The starting design was a 69-residue minibinder that lay against the dual-action ribosomal maturation protein DarP of Hydrogenophilus, using its first helix and its third and fourth strands. All structures and binding effects described here were computed, not measured.

Target sequence: MEPQELSKTKRKARMHQLQAVGEALLALPVERLRWLALPRDLAQALAEARRLSGHFEAYRRQMQYVGRLLQPYELEPLQALVASLCPGGAVDAQCQREAERLAAEFLADESVVGELLSRFPEFDVPYWRQMRRAALKGLAAEPQDLLPRRRLVAALRHAIEATLVLTLPERSAVETDHDEETDDE

Starting design: PPALDITIENVSPGDAIAVFEAGLEKALSDPRARSATIRIRTEDGRGLRVEFERDDRGRLTITISADDD

Co-folded model of the target and the binder:
């Protein structure tokens, strides 16, 4: 069955790739999933899959369900999204770069705290100023103690991450639901 | 504030995600950009689009989609 078999083979391959995207989303730290504006059903399905680790058959069935929830999306945007969030991906790298830039500016100029207060309203001025003082003290030490500076960068990165929203656009209505004859077991 | 608009065409389908990632990283590293649109078109006619926008409070919104047409 030439065209029909190729179409079924391509649909099975696509479903396996969608399940692989689901696995990659689960491999991300839980806090990075908060950056994604995932639909509630998908977010709940991923949380359930995480609870089922160690229950091989139930986990496998849950990941098939995750793959079906991913069906309405175009595959390539999903793959690009996951790649961008992985260590070394564009979003991951940019968060680190921005944290390092802000830390350097803040260490050089205390008045940068005003920008931090404006951008990160959940933190107060004493919090940032205490971290700045510790970082400067460490940098002035002999031998140098870089740990307080690393803590400042990490705190800034955490604050930056809280401002991220990544969204997939609306699910494609033309990408129909999975074939009613799906072979999932 | 300037908007950045990047289009990369005739990308091999096997390279699309890597080229998309490189374009996104380049756009995000531009200190003058508050918004950008990145379009990647493959040889087979499929495309990827990312749009990002940074608001006055520093919130960064990133939308990744298929680029039809």

Along the binder's helix, Ile17, Phe20, Glu21, Leu24 and Leu28 met a largely helical stretch of the target from Gln79 to Gln94. In its fourth strand, Leu60 and Ile62 paired backbone to backbone with the target's Thr163 to Thr167 segment, while Ile64 rested on the target's Pro77, Ala80 and Leu81. Each trial altered the parent sequence, the best design up to that point, and only mutations that improved on it were carried forward.

The first trial, E25G, removed a helix glutamate that formed a salt bridge with the target's Arg97. Following this mutation, the complex was predicted to be about equally stable. Gly25 only grazed the target's Gln94, and the binder's Leu28 gained contact with the target's Cys95. The salt bridge was apparently dispensable.

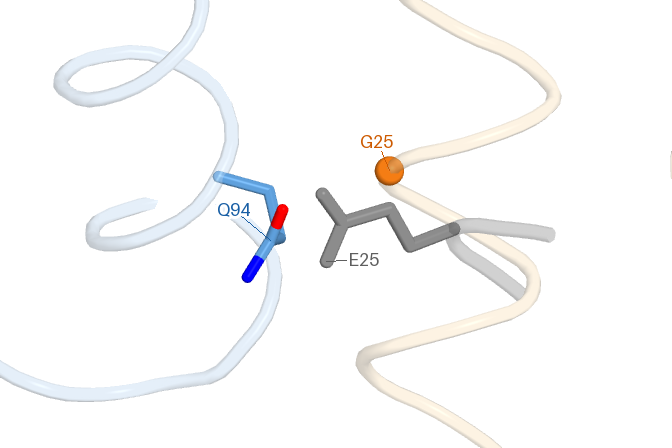
E25G near the target's Gln94, with the old binder laid onto the new pose (old side chain gray, new orange, target residues blue). These views use one predicted model apiece and draw its polar contacts as dashes; a bond that most other predictions lack is treated as absent in the text.

R46H replaced a third-strand arginine that scarcely reached the target's Glu76. The variant's affinity was estimated to be higher than that of the parent sequence, and the mutation was kept. Histidine made equally little contact, so the benefit may have been indirect: the binder's helix gained packing against the target's Ala80 and Ala90, although its fourth strand lost hydrogen bonds.

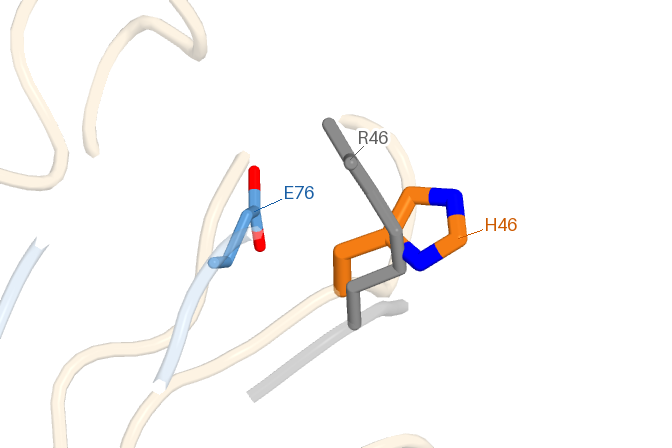
R46H beside the target's Glu76.

T61A trimmed a fourth-strand threonine that lay against the target's Val165. Here the mutation raised predicted binding, and it joined the parent sequence. Alanine retained the contact, and the binder's Thr63 regained a hydrogen bond to the target's Thr167. A small nonpolar side chain may have let the paired strands settle together more comfortably.

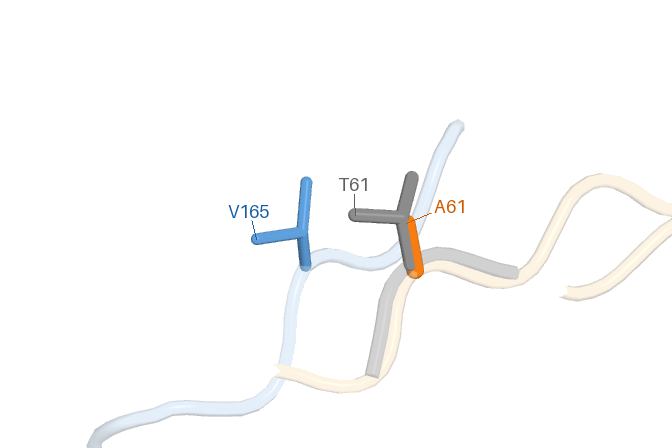
T61A beside the target's Val165.

L60F put an aromatic ring in place of the leucine that touched the target's Leu164 and shared backbone hydrogen bonding with its Val165. With this mutation, affinity was expected to fall sharply. The variant could not be placed reliably on the target, leaving no contacts to interpret. Possibly the rigid ring did not fit where the strands paired.

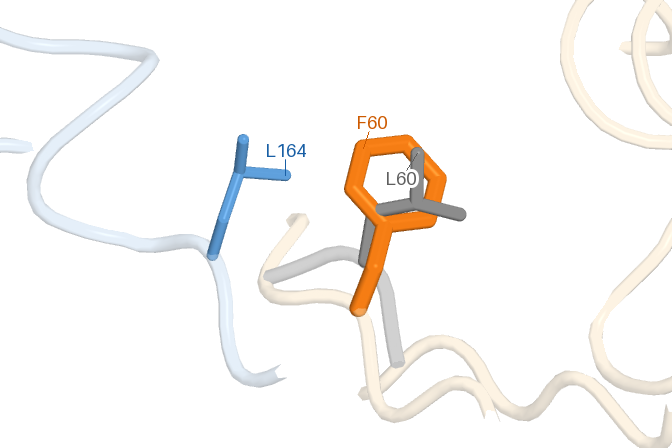
L60F with the target's Leu164.

H46M exchanged the third-strand histidine, which had no consistent target contact, for methionine. Following the exchange, the modelled complex was far less stable. Methionine lay against the target's Glu76. A nonpolar side chain offers a carboxylate little, but this contact alone did not explain so large a loss.

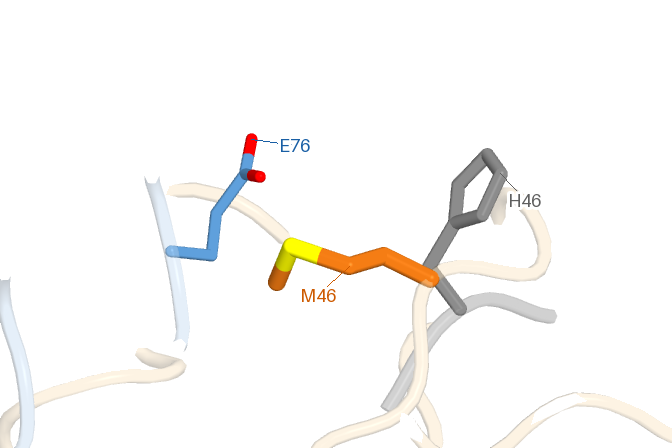
H46M beside the target's Glu76.

A66R lengthened a fourth-strand alanine that just brushed the target's Pro77. The variant's estimated affinity was lower than that of the parent sequence. Arginine packed against the target's Glu74 and Pro77 and formed a salt bridge with the former. Losses elsewhere may have outweighed this, since the binder's Glu25 left the target's Ala90 and the binder's Thr63 lost its hydrogen bond.

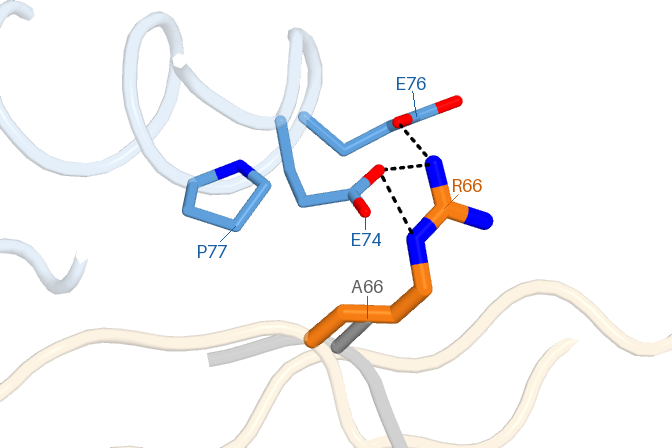
A66R among the target's Glu74, Glu76 and Pro77.

A66M gave the same lightly engaged position a long, uncharged side chain. Here computed binding held steady. Methionine also covered the target's Glu74 and Pro77, and the binder's Thr63 again lost its hydrogen bond, but the binder's His46 gained one to the target's Glu76. The gains and losses plausibly cancelled.

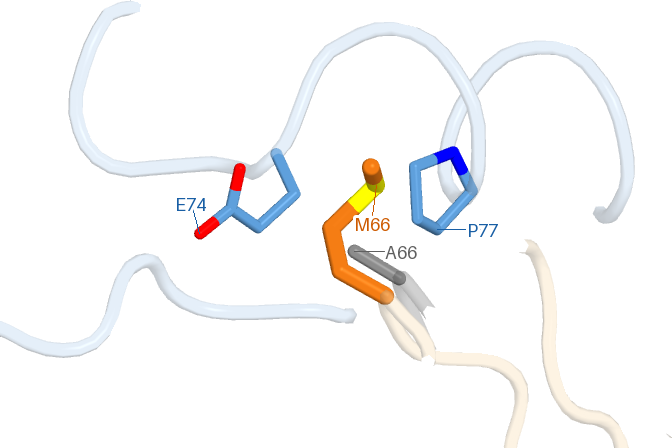
A66M with the target's Glu74 and Pro77.

I17F enlarged a helix isoleucine that rested on the target's Ala80. With phenylalanine there, affinity was predicted to decrease. The ring met the target's Gln79 instead, while the binder's Glu21 lost its packing against the target's Ala83 and the binder's Thr63 lost its hydrogen bond. The ring was probably too bulky to sit as isoleucine had.

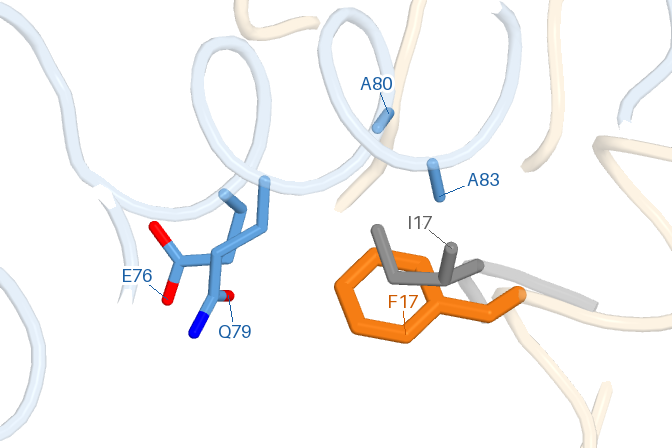
I17F among the target's Glu76, Gln79, Ala80 and Ala83.

E21D shortened a helix glutamate that touched the target's Ala83 and Ser84 and hydrogen-bonded to the backbone of its Ser84 and Ala90. Following the mutation, the complex was computed to be more stable, and Asp21 was carried forward. It nestled against the target's Gly89 and Ala90, keeping the bond to the Ala90 backbone. Backbone amides at the start of a helix are good partners for a carboxylate, and the shorter side chain may have reached this one with less loss of freedom.

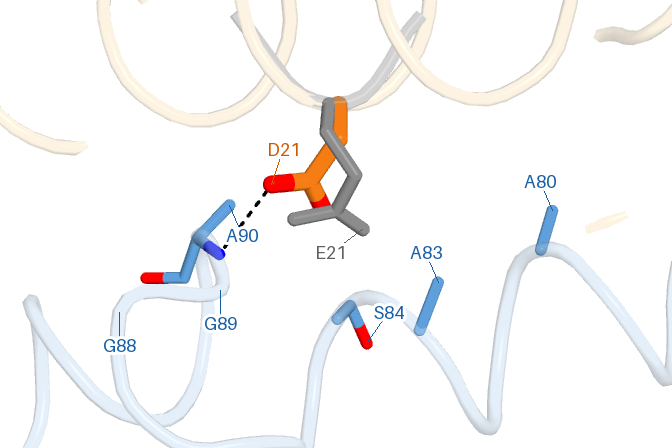
E21D with the target's Ala83, Ser84, Gly89 and Ala90.

S29A removed the hydroxyl from a helix serine at the fringe of the target's Gln94 and Arg97. The variant's affinity was estimated to be close to that of the parent sequence. Alanine made the same faint contacts, suggesting that the hydroxyl had contributed little.

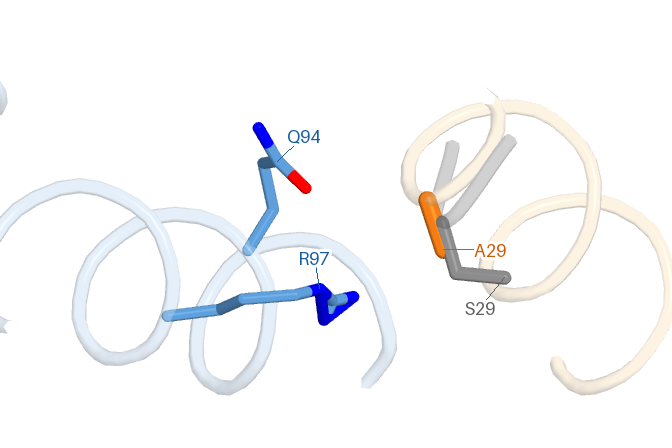
S29A near the target's Gln94 and Arg97.

A66G deleted the methyl group that skimmed the target's Pro77. Here the mutation left predicted binding about level. The glycine backbone hydrogen-bonded to the target's Glu74, which perhaps made up for the added flexibility of the strand.

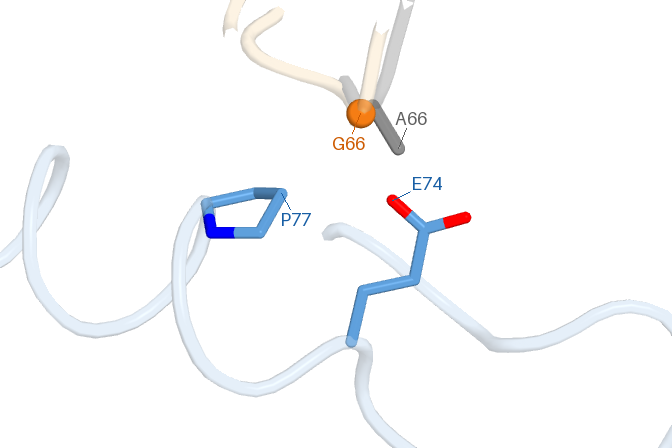
A66G with the target's Glu74 and Pro77.

E25Q neutralized the helix glutamate, which by then lay against the target's Ala90. With the amide in its place, affinity was expected to stay put. Glutamine kept that packing and added a hydrogen bond to the backbone of the target's Gly88. As with glycine earlier, the charge at this position seemed unimportant.

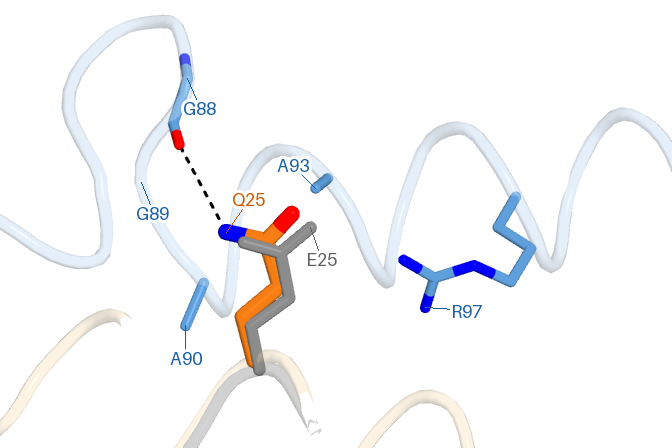
E25Q near the target's Gly88, Ala90 and Arg97.

I17P placed proline in the helix where isoleucine contacted the target's Gln79 and Ala80. Following this mutation, the complex was predicted to be much less stable, and no dependable binding arrangement emerged. Proline lacks the amide hydrogen used in helical hydrogen bonding, so it may have distorted the helix as well as removing isoleucine's packing.

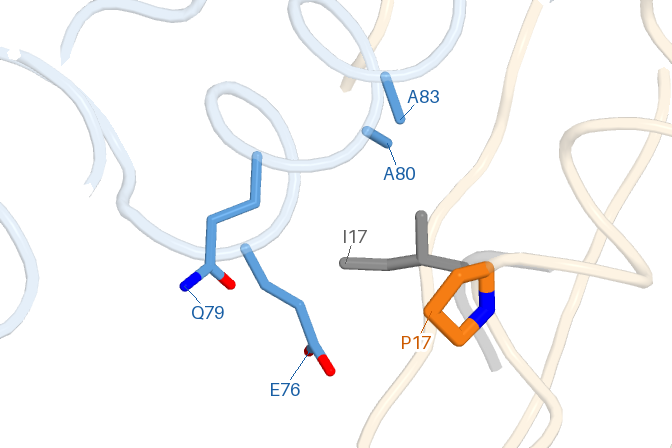
I17P laid onto the earlier design's pose, with the target's Glu76, Gln79, Ala80 and Ala83.

H46M and A66R were next made together, replacing residues that only grazed the target's Glu76 and Pro77, respectively. The variant's estimated affinity exceeded that of the parent sequence, and both mutations were kept. Met46 packed against the target's Glu76, and Arg66 now formed its salt bridge with that same glutamate. The arginine also lay along the target's Glu74 and Pro77, hydrogen-bonding to Glu74 through its own backbone.

Each mutation had been unfavorable alone, so they may have cooperated, with methionine positioning the glutamate for arginine. However, the single mutations had been tried before E21D, and the changed background could also have mattered.

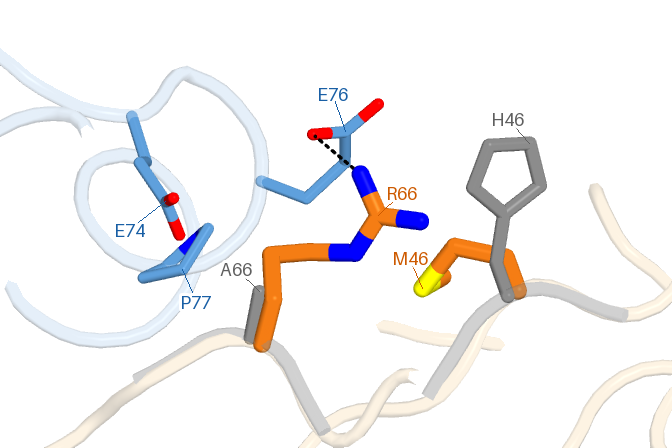
H46M and A66R with the target's Glu74, Glu76 and Pro77.

L28Y replaced a helix leucine seated against the target's Ala90, Val91 and Gln94. Here the mutation greatly lowered modelled binding. Of those partners tyrosine kept only Gln94, and the binder shifted, its Ile17 and Phe20 losing their hold on the target's Gln79 and Ala80 patch. The larger ring probably pushed the helix out of place.

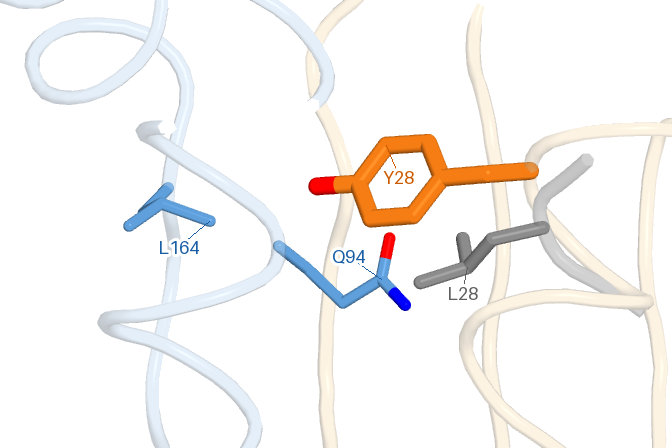
L28Y with the target's Gln94 and Leu164, the old binder laid onto the new pose.

S65A changed a fourth-strand serine in marginal contact with the target's Glu74 and Pro77. With alanine there, affinity was expected to remain much the same. The new residue only brushed the target's Pro77, consistent with a position that did little at the interface.

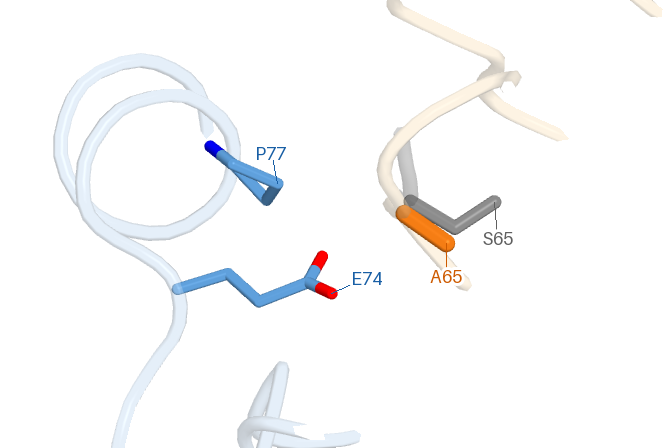
S65A near the target's Glu74 and Pro77.

G58Y added a large side chain to a fourth-strand glycine that hardly reached the target's Arg119. Following the mutation, the computed complex was less stable. Tyrosine did pack against that arginine, so the contacts did not account for the decline. The binder's backbone may have needed glycine's flexibility next to the loop.

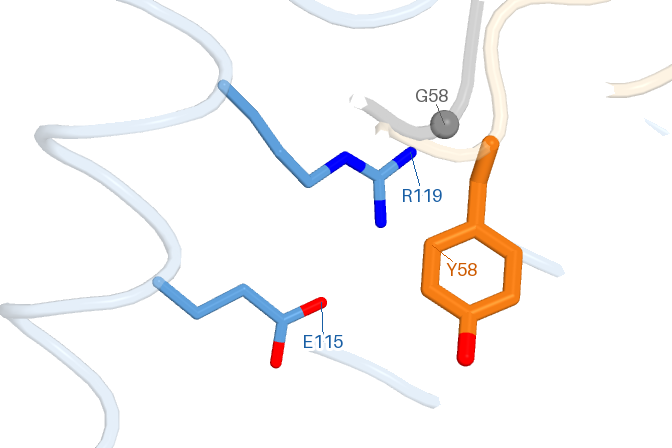
G58Y with the target's Glu115 and Arg119.

L48F and R54L together altered the third strand, where the leucine rested on the target's Glu76 and Pro77 and the arginine lightly touched its Gln94. The variant's affinity was estimated to be far below that of the parent sequence, and its position on the target was uncertain. Crowding by the ring or loss of the arginine could have been responsible, but neither mutation was tested alone.

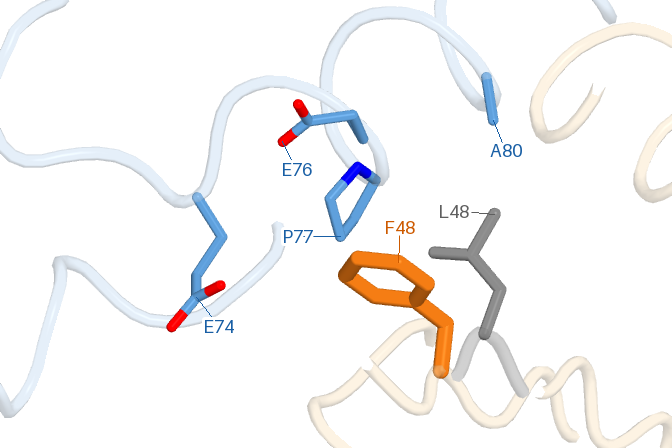
L48F with the target's Glu74, Glu76, Pro77 and Ala80.

The best design overall carried E21D, R46M (by way of histidine), T61A and A66R. It was predicted to bind far better than the starting design, with a confidently modelled interface.

Final design: PPALDITIENVSPGDAIAVFDAGLEKALSDPRARSATIRIRTEDGMGLRVEFERDDRGRLAITISRDDD

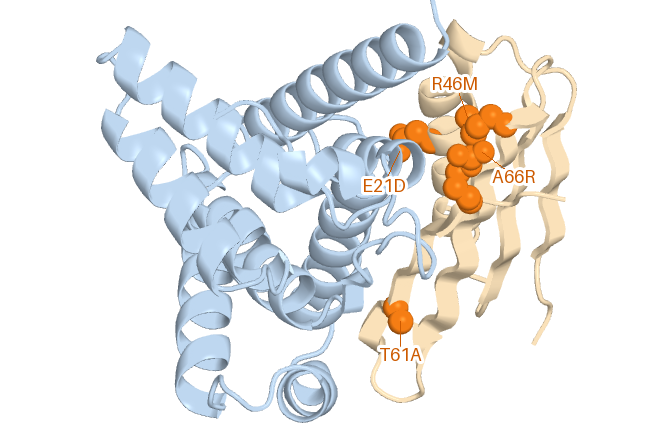
The final complex, with the target pale blue, the binder pale orange and side chains that differ from the start as orange spheres.

The predictions favored a binder that paired its fourth strand with the target's Val165 to Thr167, with Leu60, a small Ala61 and Ile62 providing nonpolar packing and Ile64 reaching the neighboring target helix. On the binder's helix, they favored aliphatic Ile17 and Leu28, with Phe20 and Leu24 between them covering the target's Ala80 and Ala90, and a short carboxylate at position 21 bonded to the target's backbone. Near the target's acidic Glu74 and Glu76, where the binder's Leu48 also sat, Met46 and Arg66 were favored as a pair in a design that already had Asp21.

Binder positions 25, 29 and 65 tolerated the mutations tried without benefiting from them. The predictions disfavored proline at binder position 17, aromatic replacements at 17, 28, 58 and 60, and the combination of L48F with R54L. On this surface, an added contact or salt bridge did not by itself improve predicted binding, and preserving the fit of helix and strand appeared to matter more.